Engineer: What is the target, and where does the binder sit?

Analyst: It is a KHA domain-containing protein from asterids, possibly just one domain of it. The site is a glutamate-rich helix flanked by loops and strands.

Engineer: The target sequence is: MMAEKAYKRKCTVYPFHPWDRKDNTKHGVVLWVPHSIEALVESAVEHLKVSMDSFLFLTEDAAKILDVNMICDNQKLYLITESQ

The starting antibody Fv, numbered sequentially along each chain, is: VH: EVQLQESGPSLVKPSQTLSLTCSVTGDSVSNGFWSWIRKFPGNKLEYMGYIFYNGSTGYHPSLKSRISITRDTSKNQHYLQLSSVTTEDTATYYCANNRGTYWGEGTLVTVSA VL: DIVLTQSPATLSVTPGDSVSLSCRASQSVGDDLHWYQQKSHESPRLLIKYVTTLESGIPSRFSGSGSGTDFTLSINSVETEDFGMYFCQQKYGDVATFGGGTKLEIK

Computed backbone of the complex, before any changes:
Amino acid sequence: MMAEKAYKRKCTVYPFHPWDRKDNTKHGVVLWVPHSIEALVESAVEHLKVSMDSFLFLTEDAAKILDVNMICDNQKLYLITESQ
Amino acid sequence: EVQLQESGPSLVKPSQTLSLTCSVTGDSVSNGFWSWIRKFPGNKLEYMGYIFYNGSTGYHPSLKSRISITRDTSKNQHYLQLSSVTTEDTATYYCANNRGTYWGEGTLVTVSA
Amino acid sequence: DIVLTQSPATLSVTPGDSVSLSCRASQSVGDDLHWYQQKSHESPRLLIKYVTTLESGIPSRFSGSGSGTDFTLSINSVETEDFGMYFCQQKYGDVATFGGGTKLEIK
Repeated sequence: MMAEKAYKRKCTVYPFHPWDRKDNTKHGVVLWVPHSIEALVESAVEHLKVSMDSFLFLTEDAAKILDVNMICDNQKLYLITESQ
Repeated sequence: EVQLQESGPSLVKPSQTLSLTCSVTGDSVSNGFWSWIRKFPGNKLEYMGYIFYNGSTGYHPSLKSRISITRDTSKNQHYLQLSSVTTEDTATYYCANNRGTYWGEGTLVTVSA
Repeated sequence: DIVLTQSPATLSVTPGDSVSLSCRASQSVGDDLHWYQQKSHESPRLLIKYVTTLESGIPSRFSGSGSGTDFTLSINSVETEDFGMYFCQQKYGDVATFGGGTKLEIK
């Protein structure tokens, strides 16, 4: 049963900075976590219906997630533009 | 309107490097997620790899030792290089955005002595 | 890599028939499963993204369903312009892969 149990993680992705307290009525989307951060970004952009050029996933503490293997099951992620 | 166009040689000899260019109009290569796909005789599609807006790449495992996808943002182009080709690399080559909403017309590349 | 197995390889139908095309993945792909149509002498055309979402401009007679490893493309009342090749694609694994295709042809 190892192959069937090793793959299924979900995360919830929100389209705002974790420390932005202006509006908590926006909903996130629950996504399956794919094998690459690039695929996760593409899925998040599609399901959130946002338009972004540069993006970065942050944890609730605003720490960067650069590798999908660092995502825990049922983790909240925050998708932001990587603008400076 | 986003448009993609493949260009490059239609005939390549075995052991040479196949080099193709994808020219993009209507969007910036530096903003996109771009991929190369090929269709073999017999209507089989193979996703070859991608280049992401930040320069990251990913390649099909069977091609990793021979493939390179690069870009030139000043020319708004991205490129496919496939080294050490054999007749089994004969295919129609497409560039596309990774979402799959825009495709080039495709270019047939024949590998023959 | 993740292997997608499409069945049947060929499906012969009369216009007006309703059909279903199968795509089975060697491991779960979540919802990162997409459907393309390719007619002779044309580039592939995205029909359905993320299992169920119709791409803009695609007729509503096309629909997608499934989850995990088993996925279906359905065409309700096939029209003459629908004949051609159909491919599923996953983008969940380390790199995307396509299924072997189903040819939809006139009976």

How should I read the results?

Analyst: Every structure and outcome here is a computed view of the interface, with no laboratory measurement behind it.

Engineer: The first round is heavy Y50T. This CDR-H2 tyrosine packs against target E38 and hydrogen-bonds to it. What happens to complex formation?

Analyst: It is predicted to be strongly disfavoured, with no reliable pose. Threonine keeps a hydroxyl but is probably too short to reach E38, and it lacks the ring for packing.

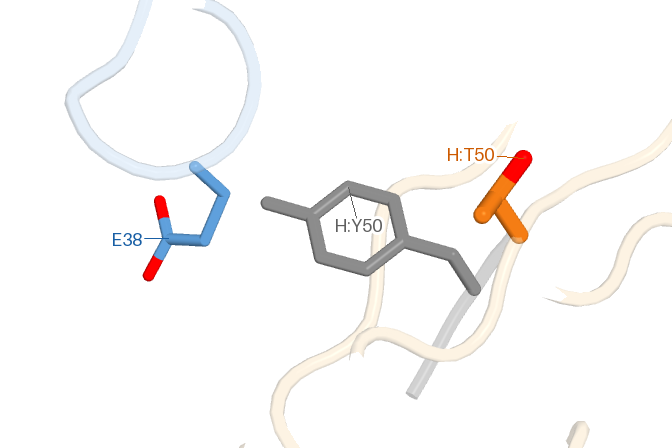
Heavy Y50T beside target E38, with the old side chain gray, the new one orange and target residues blue. These views use one predicted model apiece and draw its polar contacts as dashes; the text counts only contacts that most of the models share.

Engineer: Next is heavy F52L + light D31L + light Y50W. Heavy F52 rests on target E38 and V41, light D31 hydrogen-bonds to H47, and light Y50 lies against S43, E46 and H47. Would you expect this to help engagement?

Analyst: No, it should hinder it badly, and the binder cannot be placed with confidence. Leucine cannot make aspartate's hydrogen bond and tryptophan may crowd the helix, but the three effects are inseparable.

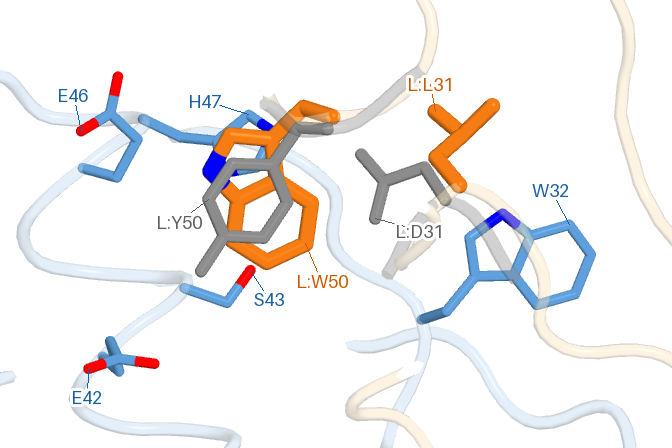
Light Y50W and light D31L, laid onto the earlier pose, near target W32, E42, S43, E46 and H47.

Engineer: Take heavy N31Y + light S28E + light Y50H. Heavy N31 grazes target D53, light S28 grazes K8, and light Y50 covers the helix. Does binding improve over the baseline?

Analyst: No, predicted binding declines sharply, and no dependable pose emerges. Light Y50 had the most contact to lose, which makes it a suspect, though the other swaps may contribute.

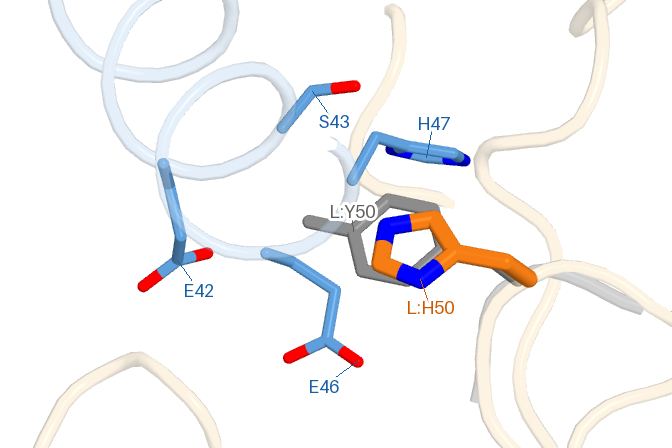
Light Y50H, laid onto the earlier pose, near target E42, S43, E46 and H47.

Engineer: Now light Y92F, in CDR-L3. The tyrosine packs along target V33, P34 and H35 and hydrogen-bonds to the backbones of V33 and H35. How does complex formation respond?

Analyst: It is predicted to be favoured, so this becomes the baseline. Phenylalanine gives up the V33 hydrogen bond, keeps the other contacts and adds packing on W32. This largely nonpolar patch seems to suit a plain ring better than one carrying a hydroxyl.

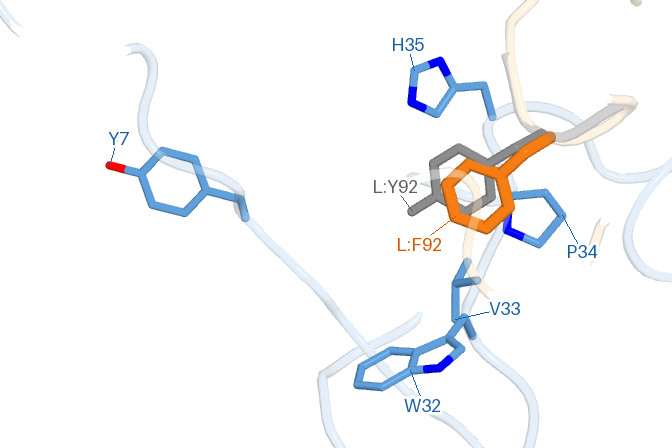
Light Y92F among target Y7, W32, V33, P34 and H35.

Engineer: Would light Y50K help engagement? It replaces the CDR-L2 ring lying on target S43, E46 and H47.

Analyst: No, it should hinder it greatly, leaving no trustworthy pose. A positive charge near E46 looks attractive, but light K49 already pairs with that glutamate, and a flexible lysine probably cannot replace tyrosine's broad, flat surface.

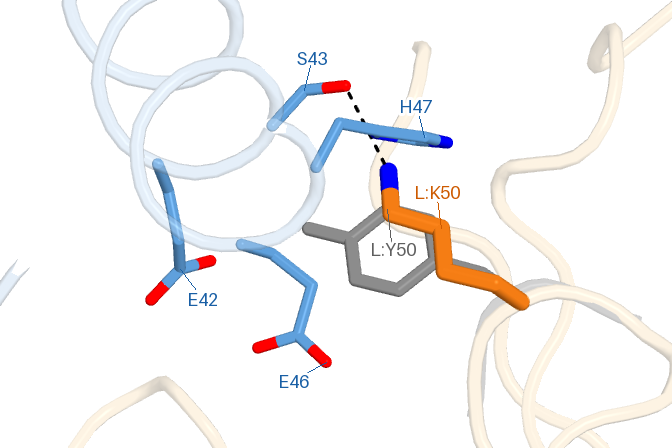
Light Y50K beside target E42, S43, E46 and H47.

Engineer: In the baseline, light S28 of CDR-L1 packs against target K8. Does light S28W improve binding?

Analyst: No, predicted binding is on a par, and the baseline stays. Tryptophan touches both K8 and W32, so this edge of the site apparently has room for bulk without rewarding the extra contact.

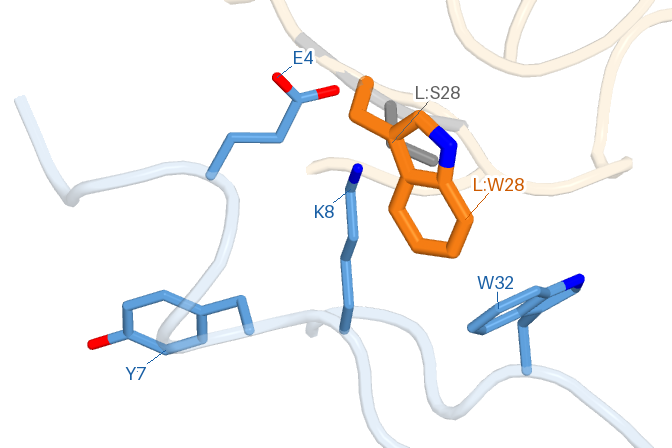
Light S28W near target E4, Y7, K8 and W32.

Engineer: Heavy F52D replaces the ring resting on target E38 and V41. What is the prediction for complex formation?

Analyst: It is predicted to be disfavoured. Aspartate makes no lasting contact, although heavy F33 picks up packing on V41. The likely costs are lost hydrophobic surface and a negative charge close to E38.

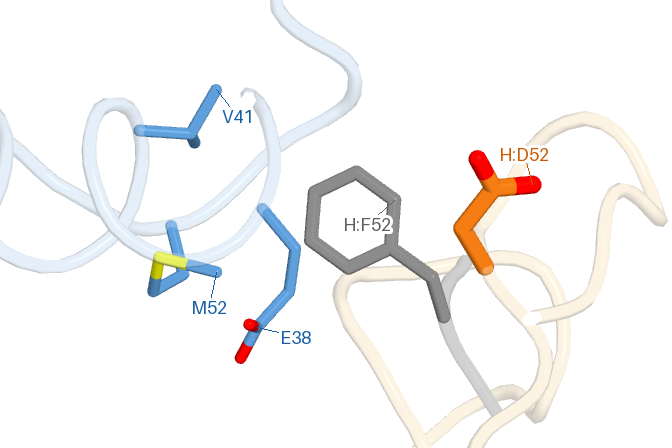
Heavy F52D near target E38, V41 and M52.

Engineer: Heavy N54 sits in CDR-H2 with no stable target contact. Should heavy N54T help engagement?

Analyst: No, engagement seems unaffected in the prediction. Threonine also stays clear of the target, which probably explains it. The baseline is unchanged.

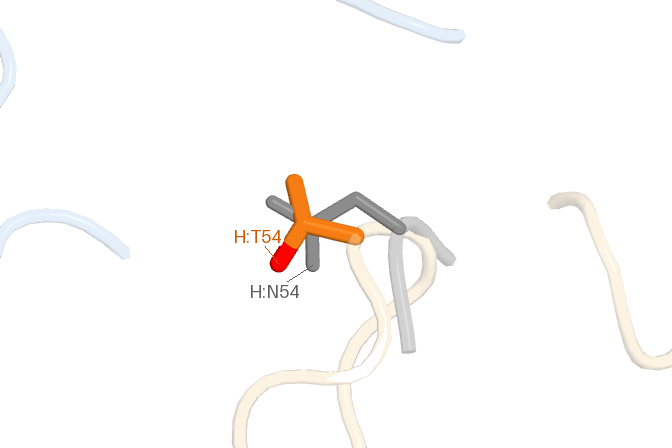
Heavy N54T, with no target residue close enough to be drawn.

Engineer: Consider heavy N54T + light S28H + light K91R. Heavy N54 is out of contact, light S28 touches target K8, and light K91 forms a salt bridge with E42. Is binding better than the baseline's?

Analyst: Yes, predicted binding improves, and all three swaps carry forward. Heavy T54 stays out of contact, light H28 packs on K8 and W32, and light R91 keeps the salt bridge. Heavy R99 gains a hydrogen bond to the E42 backbone, while heavy Y53 loses packing on F55. Arginine's broad charged group may hold E42 better, but this round cannot assign the credit.

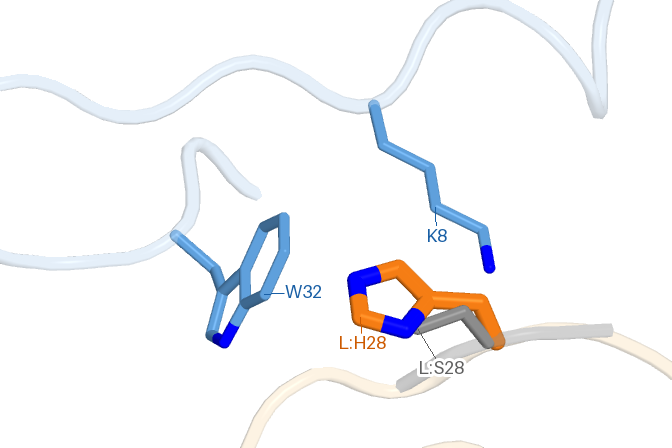
Light S28H beside target K8 and W32.

Engineer: Then comes heavy Y53R + light Y50H + light R91N. Heavy Y53 packs on target M52, D53 and S54 and hydrogen-bonds to the F55 backbone. Light Y50 covers the helix, and light R91 pairs with E42. How does complex formation fare?

Analyst: It is predicted to be heavily disfavoured, and the pose is too uncertain to read. Two tyrosines and a salt-bridging charge go at once, and any of those losses could matter.

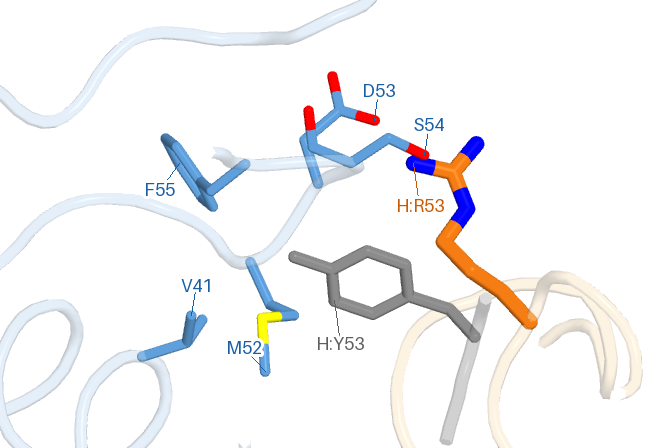
Heavy Y53R, laid onto the earlier pose, near target V41, M52, D53, S54 and F55.

Engineer: Would heavy Y53Q + light G30S + light Y50H help engagement? Heavy Y53 lies along target M52 to F55, light G30 only brushes W32, and light Y50 contacts S43, E46 and H47.

Analyst: No, it should hinder engagement. Heavy Q53 packs on M52 and F55 and hydrogen-bonds to the M52 backbone instead. Light S30 packs on W32, while light H50 keeps E46 and H47 but misses S43. Nearby contacts shuffle too, with light K49 losing its packing on E46. The new contacts apparently do not make up for the two tyrosines, though no swap is isolated.

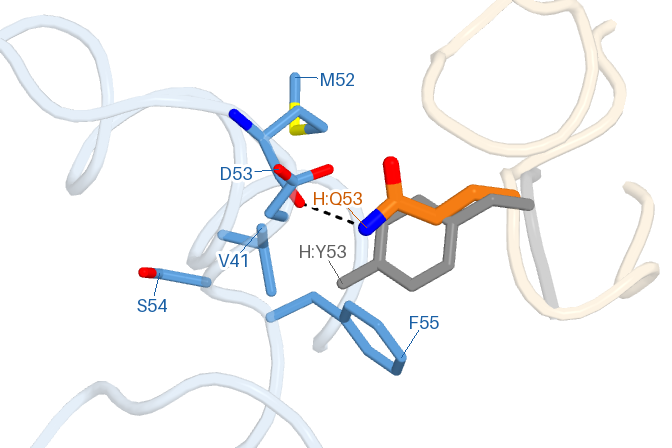
Heavy Y53Q near target V41, M52, D53, S54 and F55.

Engineer: Next, light Y50N + light R91K + light F92W. Light Y50 covers the helix, R91 pairs with target E42, and F92 packs from W32 to H35. Does binding improve?

Analyst: No, predicted binding falls steeply. Light N50 touches only H47, while light K91 and W92 retain their predecessors' contacts. The heavy chain gains some contacts around M52 to F55, but heavy Y50 loses its hydrogen bond to E38 and heavy R99 its bond to the E42 backbone. Reduced cover of the helix is a plausible cause, though the larger tryptophan could also shift the fit.

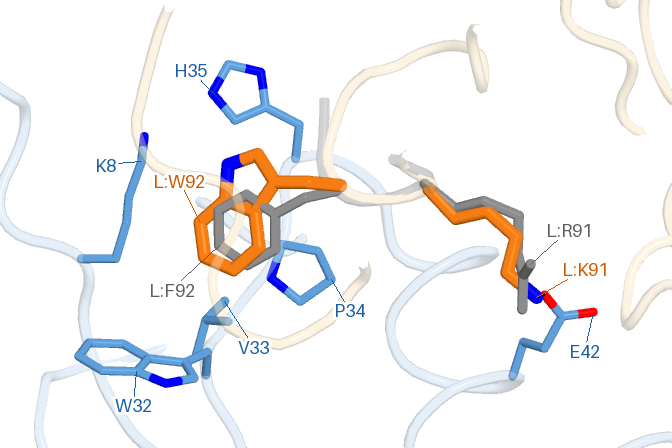
Light F92W and light R91K near target K8, W32, V33, P34, H35 and E42.

Engineer: Try heavy S56N + light D31Q + light R91H. Heavy S56 hydrogen-bonds to target E38, light D31 hydrogen-bonds to H47, and light R91 pairs with E42. What becomes of complex formation?

Analyst: It is predicted to be disfavoured. Heavy N56 keeps the E38 bond. Light Q31 leaves H47, packs on target L31 and W32, and hydrogen-bonds to S43 and the W32 backbone. Light H91 merely skims P34 and A39. The salt bridge is gone, and heavy N98 and R99 also lose contacts with E42, so a looser hold on that glutamate may explain the decline.

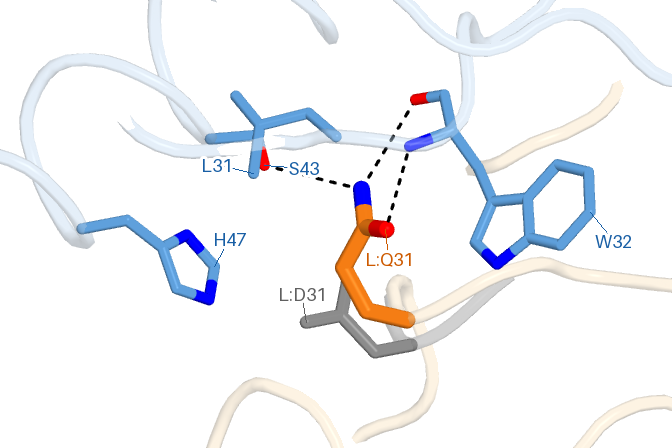
Light D31Q near target L31, W32, S43 and H47.

Engineer: Should heavy Y53D + light D31P + light D94E help engagement? Heavy Y53 lies along target M52 to F55, light D31 bonds to H47, and light D94 now only grazes H35.

Analyst: No, it should hinder it severely. Heavy D53 hardly reaches F55, light P31 trades the H47 bond for packing on W32, and light E94 just brushes H35 and S36. Losing both the tyrosine's packing and the hydrogen bonds probably hurts, and proline may also distort CDR-L1.

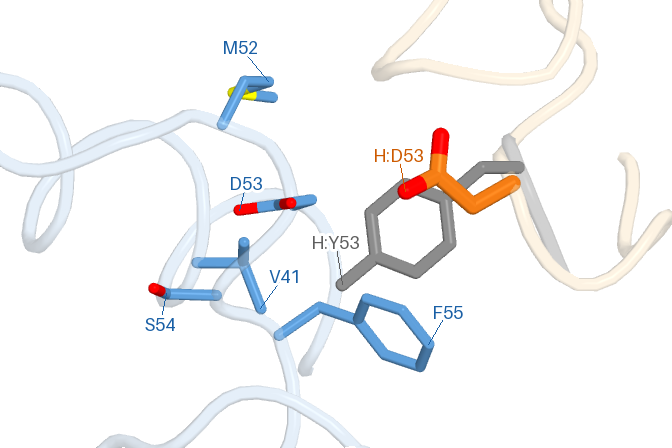
Heavy Y53D near target V41, M52, D53, S54 and F55.

Engineer: Light F92I replaces the ring spanning target W32 to H35. Is binding improved over the baseline?

Analyst: No, predicted binding is far weaker. Isoleucine keeps the backbone bond with H35 but packs only on Y7 and P34. New contacts appear with Y7 and the D53 backbone, while heavy Y50 loses its bond to E38 and heavy R99 its bond to the E42 backbone. Hydrophobicity alone seems insufficient: a branched side chain covers less of this patch and may let the binder shift.

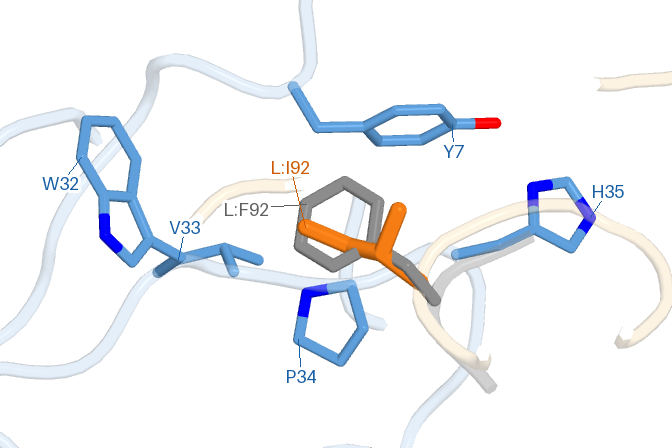
Light F92I among target Y7, W32, V33, P34 and H35.

Engineer: Which design is best overall?

Analyst: The one carrying heavy N54T + light S28H + light K91R + light Y92F. It is predicted to bind far better than the start, with a confidently modelled interface.

Its sequence is: VH: EVQLQESGPSLVKPSQTLSLTCSVTGDSVSNGFWSWIRKFPGNKLEYMGYIFYTGSTGYHPSLKSRISITRDTSKNQHYLQLSSVTTEDTATYYCANNRGTYWGEGTLVTVSA VL: DIVLTQSPATLSVTPGDSVSLSCRASQHVGDDLHWYQQKSHESPRLLIKYVTTLESGIPSRFSGSGSGTDFTLSINSVETEDFGMYFCQQRFGDVATFGGGTKLEIK

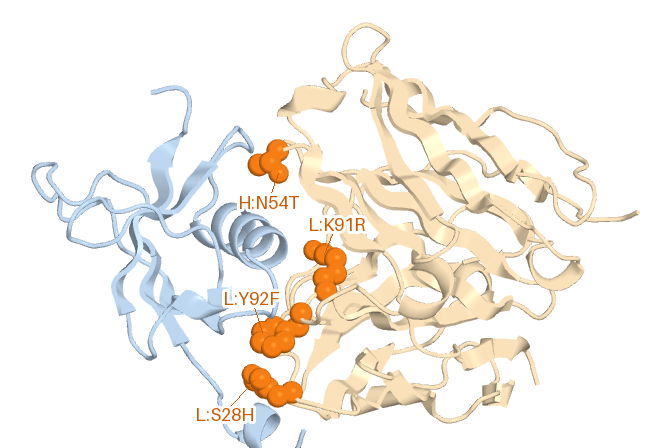
The final complex, with the target pale blue, the binder pale orange and side chains that differ from the start as orange spheres.

Engineer: So what does this target want from a binder?

Analyst: The predictions favour aromatic packing around a network that holds the helix's glutamates. Target E38 takes hydrogen bonds from heavy Y50 and S56, with heavy F33 and F52 packed alongside. E42 is held by light R91 and heavy N98 and R99, while E46 pairs with heavy R99 and light K49.

Single swaps give the firmest evidence: tyrosine at heavy 50 and light 50, a hydrophobic ring at heavy 52, and phenylalanine at light 92 against target W32 to H35. Combined swaps also point, less certainly, to keeping heavy Y53, light D31 and a positive charge at light 91. Heavy 54 and light 28 appear tolerant.

The predictions argue against trading those central rings for smaller or charged side chains, putting an acid beside E38, or gaining peripheral contacts at the expense of the hold on E38 and E42.